# Tuning a nanobody against an N-acetyltransferase domain-containing protein

The target is an N-acetyltransferase domain-containing protein: METTLRPATANDLEGILAIVNHNILHSTALYDYNVKSMEYMQQWFTEKQEAGWPVIVADIKGKVAGYGTYGTFRTKDGYKYTVEHSVYVNEDYHGKGIGKMLLADLIVLAKKQGMHSMIAGIDAENKGSIEFHKKFGFREAGLLKEVGFKFNRWLDVVFMELHL

The starting nanobody, numbered sequentially along its chain: QVQLQESGGGLVQAGGSLRLSCAASGFTFSDLGSGWYRQAPGKEREFVAWINALDTTFYADSVKGRFTISRDNAKNTVYLQMNSLKPEDTAVYYCARWGAEGGPFGWYWGQGTQVTVSS

Co-folded model of the target and the binder:
Amino acid sequence: METTLRPATANDLEGILAIVNHNILHSTALYDYNVKSMEYMQQWFTEKQEAGWPVIVADIKGKVAGYGTYGTFRTKDGYKYTVEHSVYVNEDYHGKGIGKMLLADLIVLAKKQGMHSMIAGIDAENKGSIEFHKKFGFREAGLLKEVGFKFNRWLDVVFMELHL
Amino acid sequence: QVQLQESGGGLVQAGGSLRLSCAASGFTFSDLGSGWYRQAPGKEREFVAWINALDTTFYADSVKGRFTISRDNAKNTVYLQMNSLKPEDTAVYYCARWGAEGGPFGWYWGQGTQVTVSS
């Protein structure tokens, strides 16, 4: 089954929203509490386009199997060459290398866009994600203990850094 | 502002071939991905082909084996070679490129070129 990597268009937003809302409800990959609407997703996509941040999708037989993006790490001008990425794979499509394909593409895009650093913020208990990022050359840069709160518990967040 | 101009469209009989070109004009364009989408009357714009920043190519299932995307960065041009054309390939074909020209990165679309495949 072939996976196509391509830029997202407005037609992909329903599939991206499904992935976002699944993670809001069921994972510590997103620290939002409330599901998002299509209106929110349309505004989010417009803001990505206006800021010049890429949104890419992994397409399998017309379905959004995953998506990736990066954007602002921190808003002050001194951080303008540092981005934070997001890569999410639809649960039904895990184990097919989609996350690897998405992150590899985002790293090349960020390098060519002139970015210097890429940051990932990861639940410290998610050993799989940490190991996945290490394989791309990310290094653990810091642990912030008990900075997230979700599912009625405190969450430690590890920040990992890749110099581009 | 970057301007994308498609060319090479037209009327062709089923089984025939066309080669589309998409040139960026006016400035050096940093090409981080280029491709083609198409839109038939009354339908949404659909993916056709993409070549990403790693030079990996991707195709919609409906065109695999018949269409080939390529690019010439020295000429700042992306191409779509369309062989074995079918009436269902009839559409306006849009060049799409992600990149920058001396400013914020962005998504750029051409004006479109009509491809009509007669049976």

Every structure and binding outcome here is a computed prediction, not a measurement.

## Histidine for Leu32, valine for Ala53

Does putting histidine in place of the binder's Leu32 and valine in place of Ala53 compromise recognition? Yes, predicted recognition suffers badly, and the starting design remains the current lead.

Leu32 in CDR1 rests against Leu109 and Lys112 on a target helix, while Ala53 in CDR2 meets target Val108 and hydrogen-bonds through its backbone to Lys112. The variant cannot be placed reliably. Polar histidine may suit this greasy patch poorly, but the mutations are not tested separately.

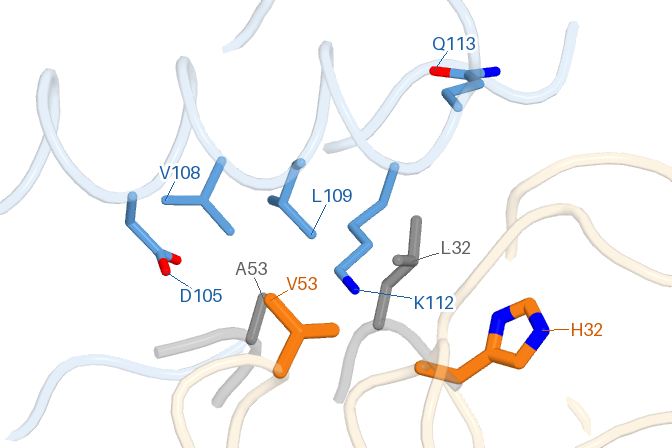
His32 and Val53 with target Asp105, Val108, Leu109, Lys112 and Gln113, showing old side chains in gray, new ones in orange and target residues in blue. In every panel, a dashed line is a polar contact in that particular model; a bond that most other predictions lack is treated as absent in the text.

## Tyrosine for Phe58

Compared with the current lead, does tyrosine in place of Phe58 improve binding? No, predicted binding declines, so phenylalanine stays.

This CDR2 ring lies against Thr4 and Leu5 on a target strand. Tyrosine adds only a hydroxyl, which could be costly to bury without a partner, though there is no dependable model of the complex to confirm that.

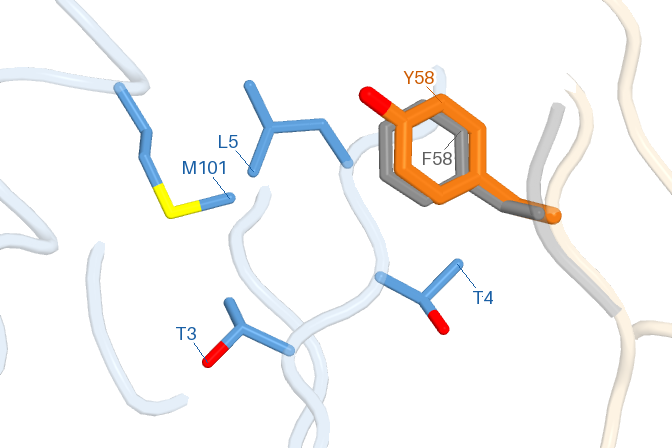
Tyrosine in place of Phe58, with target Thr3, Thr4, Leu5 and Met101.

## Valine for Ala53, isoleucine for Phe105

Will valine in place of Ala53 and isoleucine in place of Phe105 let the binder engage more strongly? Yes, modelled binding strengthens, and this variant becomes the current lead.

Val53 gives up alanine's backbone hydrogen bond but spreads across target Val108, Leu109 and Lys112. In CDR3, Phe105 touches target Gly52 and Gln113; Ile105 keeps Gln113, reaches Pro54 and forms a backbone-to-backbone hydrogen bond with Gly52. The binder's Gly103 backbone also bonds to target Gln113, while some framework contacts disappear.

Either mutation could drive the gain. Since valine is tolerated here, histidine looks the likelier cause of the earlier setback.

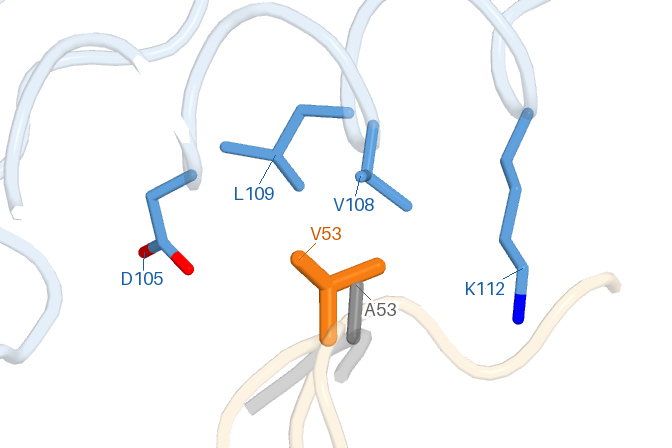
Valine in place of Ala53, with target Asp105, Val108, Leu109 and Lys112.

## Glycine for Leu54, alanine for Gly103, leucine for Ile105

Would glycine in place of Leu54, alanine in place of Gly103 and leucine in place of Ile105 be worth keeping? No, predicted binding falls sharply.

Glycine removes the side chain that covers target Ala104 and Val108, and the other mutations alter residues bonded to target Gln113 and Gly52. No trustworthy bound arrangement emerges, so the blame cannot be divided.

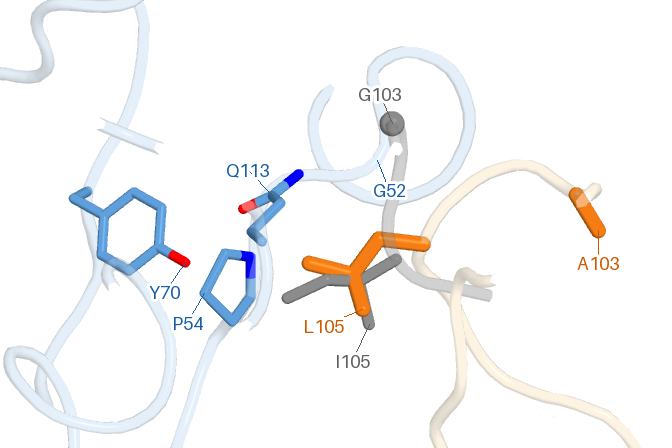
Ala103 and Leu105 with target Gly52, Pro54, Tyr70 and Gln113.

## Aspartate for Gly103, leucine for Ile105

Does aspartate in place of Gly103, with leucine in place of Ile105, harm recognition? Yes, computed recognition is far poorer, and both are dropped.

Again the binder's placement is uncertain. Aspartate adds charge and restricts the backbone near target Gln113, while leucine changes the shape presented to target Pro54. Leu105 is common to both steep declines, making it a suspect.

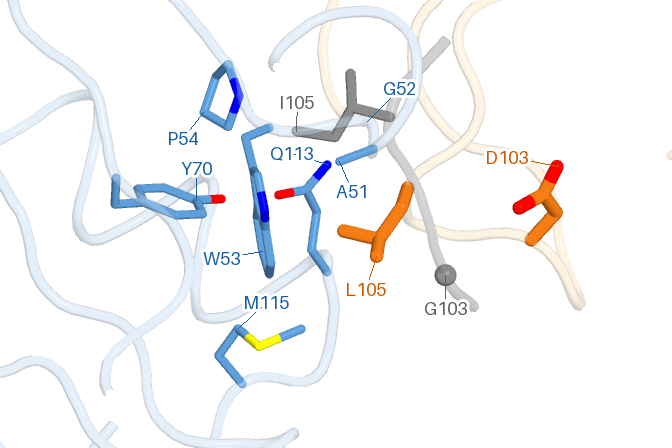
Asp103 and Leu105 with target Ala51 through Pro54, Tyr70, Gln113 and Met115.

## Arginine for Pro104

Does arginine in place of Pro104 bind better than the current lead? Yes, predicted binding improves greatly, and the mutation is carried forward.

Proline only grazes target Ala51, Gly52 and Gln113. Arginine settles against Gly52 and donates a hydrogen bond to the backbone of target Glu50. Exposed carbonyls at a helix's end are good partners for a positive side chain, which plausibly explains the gain. Removing proline may also free the loop.

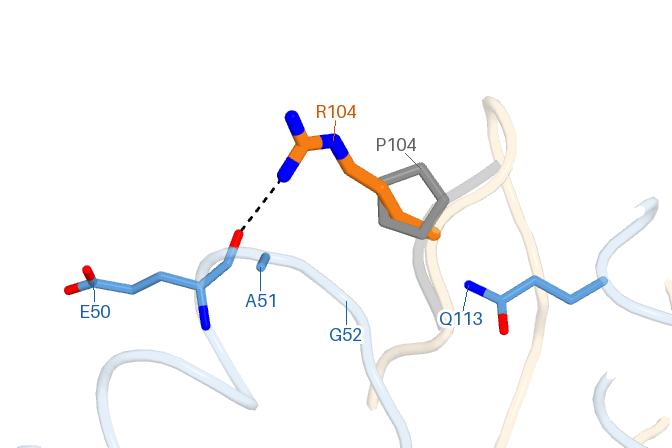
Arginine in place of Pro104, with target Glu50, Ala51, Gly52 and Gln113.

## Aspartate for Ser30, glycine for Ala100, glutamate for Arg104

Will aspartate in place of Ser30, glycine in place of Ala100 and glutamate in place of Arg104 strengthen engagement? No, modelled engagement is much weaker, so the current lead stands.

None of the new residues holds a steady contact. Ser30 and Ala100 have only glancing ones to lose, whereas Arg104 gives up its hold on target Glu50 and Gly52. Glutamate cannot donate that hydrogen bond, making the charge reversal a likely, though unproven, cause.

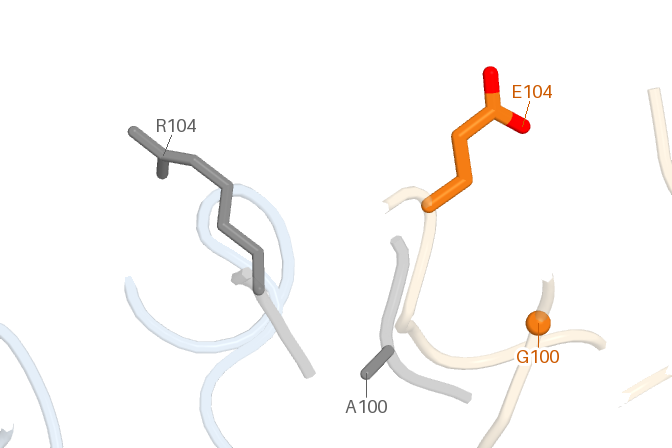
Glu104 and Gly100, with the old binder overlaid on the new pose and no target residue near enough to draw.

## Leucine for Ala100

Is leucine in place of Ala100 worth adopting? Yes, predicted binding improves, and it joins the current lead.

Alanine scarcely reaches target Lys112 and Gln113, while leucine sits against Gln113, apparently filling spare room. Elsewhere, binder Phe58 picks up target Met101, and binder Arg104 picks up target Ala51.

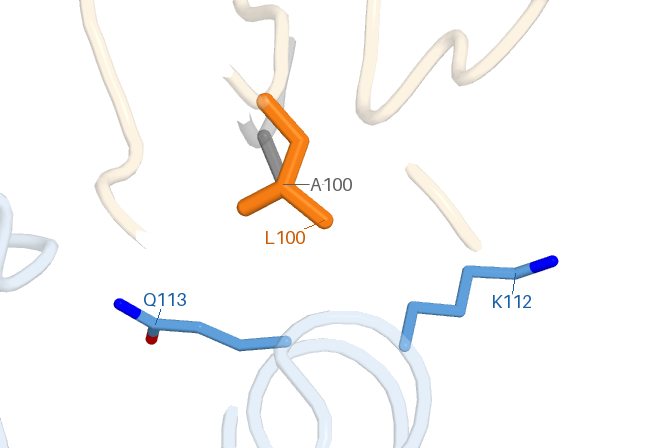
Leucine in place of Ala100, with target Lys112 and Gln113.

## Tryptophan for Leu100, tyrosine for Arg104

Do tryptophan in place of Leu100 and tyrosine in place of Arg104 compromise recognition? Yes, predicted recognition worsens, and neither is kept.

Tryptophan retains target Gln113, adds Leu109 and Lys112, and bonds to the Gly52 backbone. Tyrosine touches target Gln49 instead of arginine's Ala51 and Gly52. Meanwhile, binder Phe47, Leu54 and Phe58 lose contacts, suggesting that the bulky rings gain local contact at the expense of the wider fit.

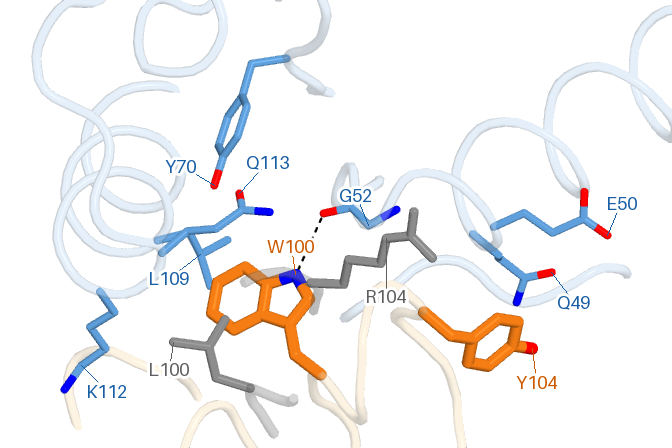
Trp100 and Tyr104 with target Gln49, Glu50, Gly52, Tyr70, Leu109, Lys112 and Gln113.

## Phenylalanine for Tyr59, tyrosine for Ile105

Against the current lead, do phenylalanine in place of Tyr59 and tyrosine in place of Ile105 improve binding? No, computed binding drops steeply, and both are discarded.

Position 59 in CDR2 loses its backbone hydrogen bond to target Thr4. Tyr105 preserves isoleucine's contacts and bonds to the target's Leu109 backbone, but binder Leu32, Asn52 and Val53 all lose contacts along that helix. The larger ring may push them away, although its effect is not isolated.

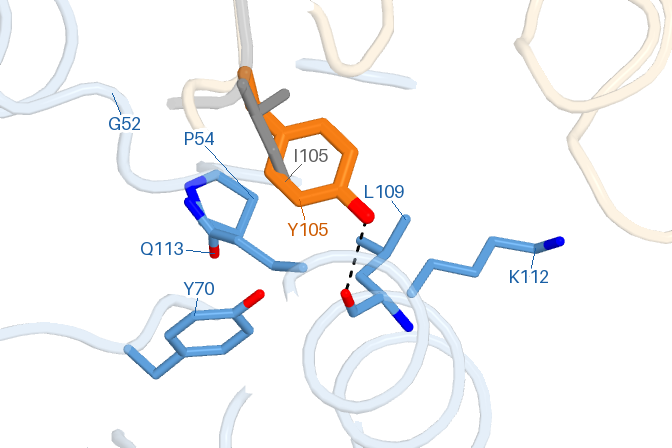
Tyrosine in place of Ile105, with target Gly52, Pro54, Tyr70, Leu109, Lys112 and Gln113.

## Isoleucine for Leu100, asparagine for Arg104

Will isoleucine in place of Leu100 and asparagine in place of Arg104 give a stronger grip? No, the predicted grip is weaker, leaving the current lead unchanged.

Ile100 touches target Lys112 as well as Gln113, but Asn104 keeps target Gly52 without Ala51. Binder Leu54 and Phe58 also shed contacts. Losing arginine's reach and charge may outweigh anything isoleucine adds.

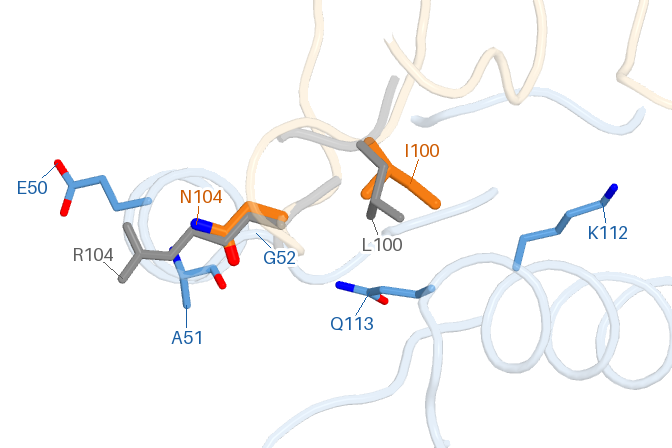
Ile100 and Asn104 with target Glu50, Ala51, Gly52, Lys112 and Gln113.

## Leucine for Ile105

Would leucine in place of Ile105 be worth keeping on its own? No, modelled binding is far worse.

The backbone bond to target Gly52 and the contact with Pro54 survive, but the contact with Gln113 goes. Binder Arg104 also slips off target Gly52, and binder Tyr59 loses its bond to target Thr4. Since the two side chains are isomers, branching seems to matter here. This mutation could account for much of the decline in both earlier Leu105 variants.

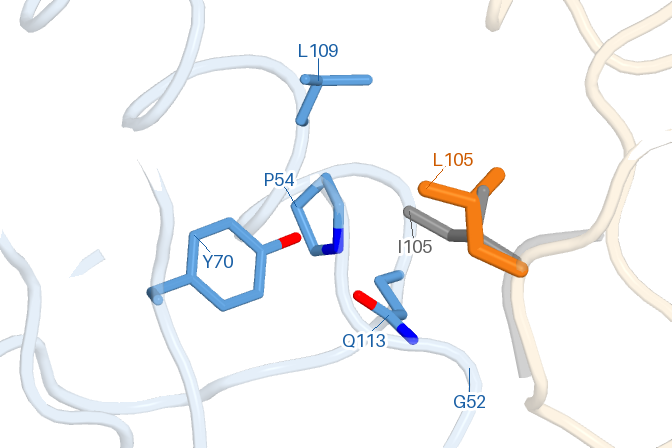
Leucine in place of Ile105, with target Gly52, Pro54, Tyr70, Leu109 and Gln113.

## Proline for Asp31, arginine for Leu54, leucine for Trp107

Do proline in place of Asp31, arginine in place of Leu54 and leucine in place of Trp107 compromise recognition? No, predicted recognition improves, and all three enter the current lead.

Arg54 keeps leucine's contacts with target Ala104 and Val108, adding a salt bridge to Asp105 and a hydrogen bond to the Met101 backbone. In CDR1, Pro31 brushes target Lys112, where aspartate has no lasting contact. In CDR3, Leu107 meets target Pro7 as tryptophan does. Arginine's greasy stem and charged tip offer the clearest explanation, but the credit belongs to the trio.

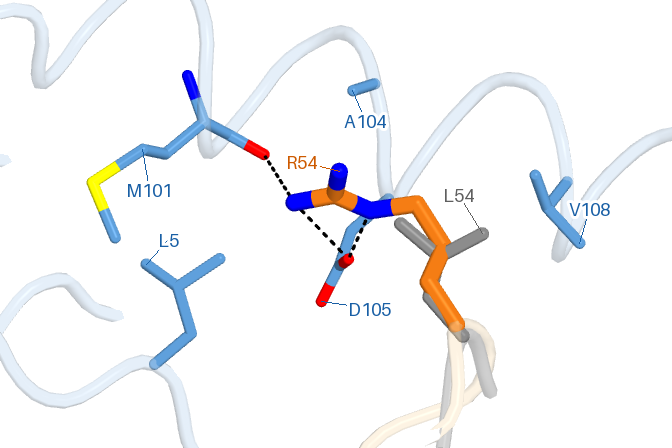
Arginine in place of Leu54, with target Leu5, Met101, Ala104, Asp105 and Val108.

## Aspartate for Pro31, valine for Gly103, asparagine for Arg104

Does a variant with aspartate in place of Pro31, valine in place of Gly103 and asparagine in place of Arg104 improve on the current lead? No, computed binding declines, and it is set aside.

Asp31 loses a faint touch on target Lys112, and Val103 keeps the backbone bond to target Gln113. Asn104 still meets target Gly52 but misses Ala51 and the Glu50 backbone, again suggesting that asparagine is too short.

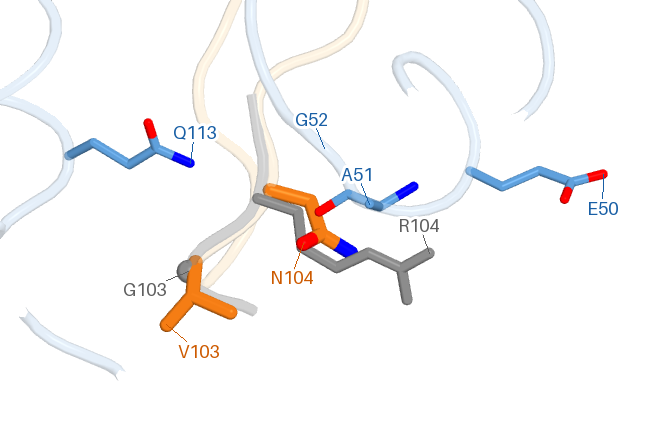
Val103 and Asn104 with target Glu50, Ala51, Gly52 and Gln113.

## Asparagine for Gly103

Will asparagine in place of Gly103 make the binder engage more strongly? No, it is predicted to bind about as strongly, so glycine stays.

Both residues bond to target Gln113 through their backbone, which probably explains why this side chain makes little difference.

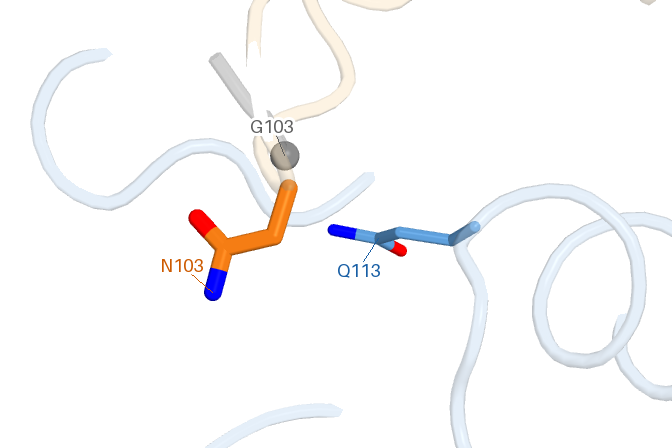
Asparagine in place of Gly103, with target Gln113.

## What this target wants from a binder

The best design carries Pro31, Val53, Arg54, Leu100, Arg104, Ile105 and Leu107, and is predicted to bind far better than the start: QVQLQESGGGLVQAGGSLRLSCAASGFTFSPLGSGWYRQAPGKEREFVAWINVRDTTFYADSVKGRFTISRDNAKNTVYLQMNSLKPEDTAVYYCARWGLEGGRIGLYWGQGTQVTVSS

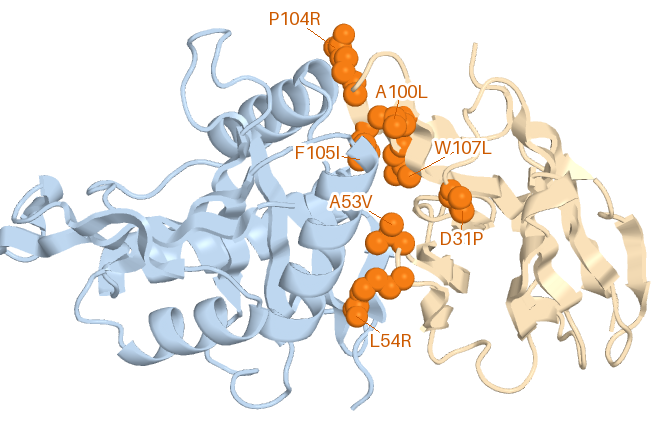
The final complex, with the target pale blue, the binder pale orange and side chains that differ from the start as orange spheres.

In CDR3, the predictions favor arginine at 104, reaching the target backbone around Glu50 to Gly52, and isoleucine at 105, fitted against target Pro54, Leu109 and Gln113. A medium-sized hydrophobic leucine at 100 adds contact with target Gln113. Single mutations support all three choices. Position 103 contributes through its backbone and accepts glycine or asparagine.

Along the target helix from Met101 to Lys112, the favored binder offers hydrophobic Leu32 and Val53, with Asn52 and Arg54 pairing with target Asp105, though none of these is tested alone. Binder Phe47, Trp50, Phe58 and Trp98 supply aromatic surfaces for the target strand from Thr4 to Pro7.

The predictions argue against leucine at 105 and tyrosine at 58, conservative as both look. With less certainty, since they come in combinations, they also disfavor histidine at 32, large rings at 100 or 105, and glutamate, asparagine or tyrosine in place of Arg104.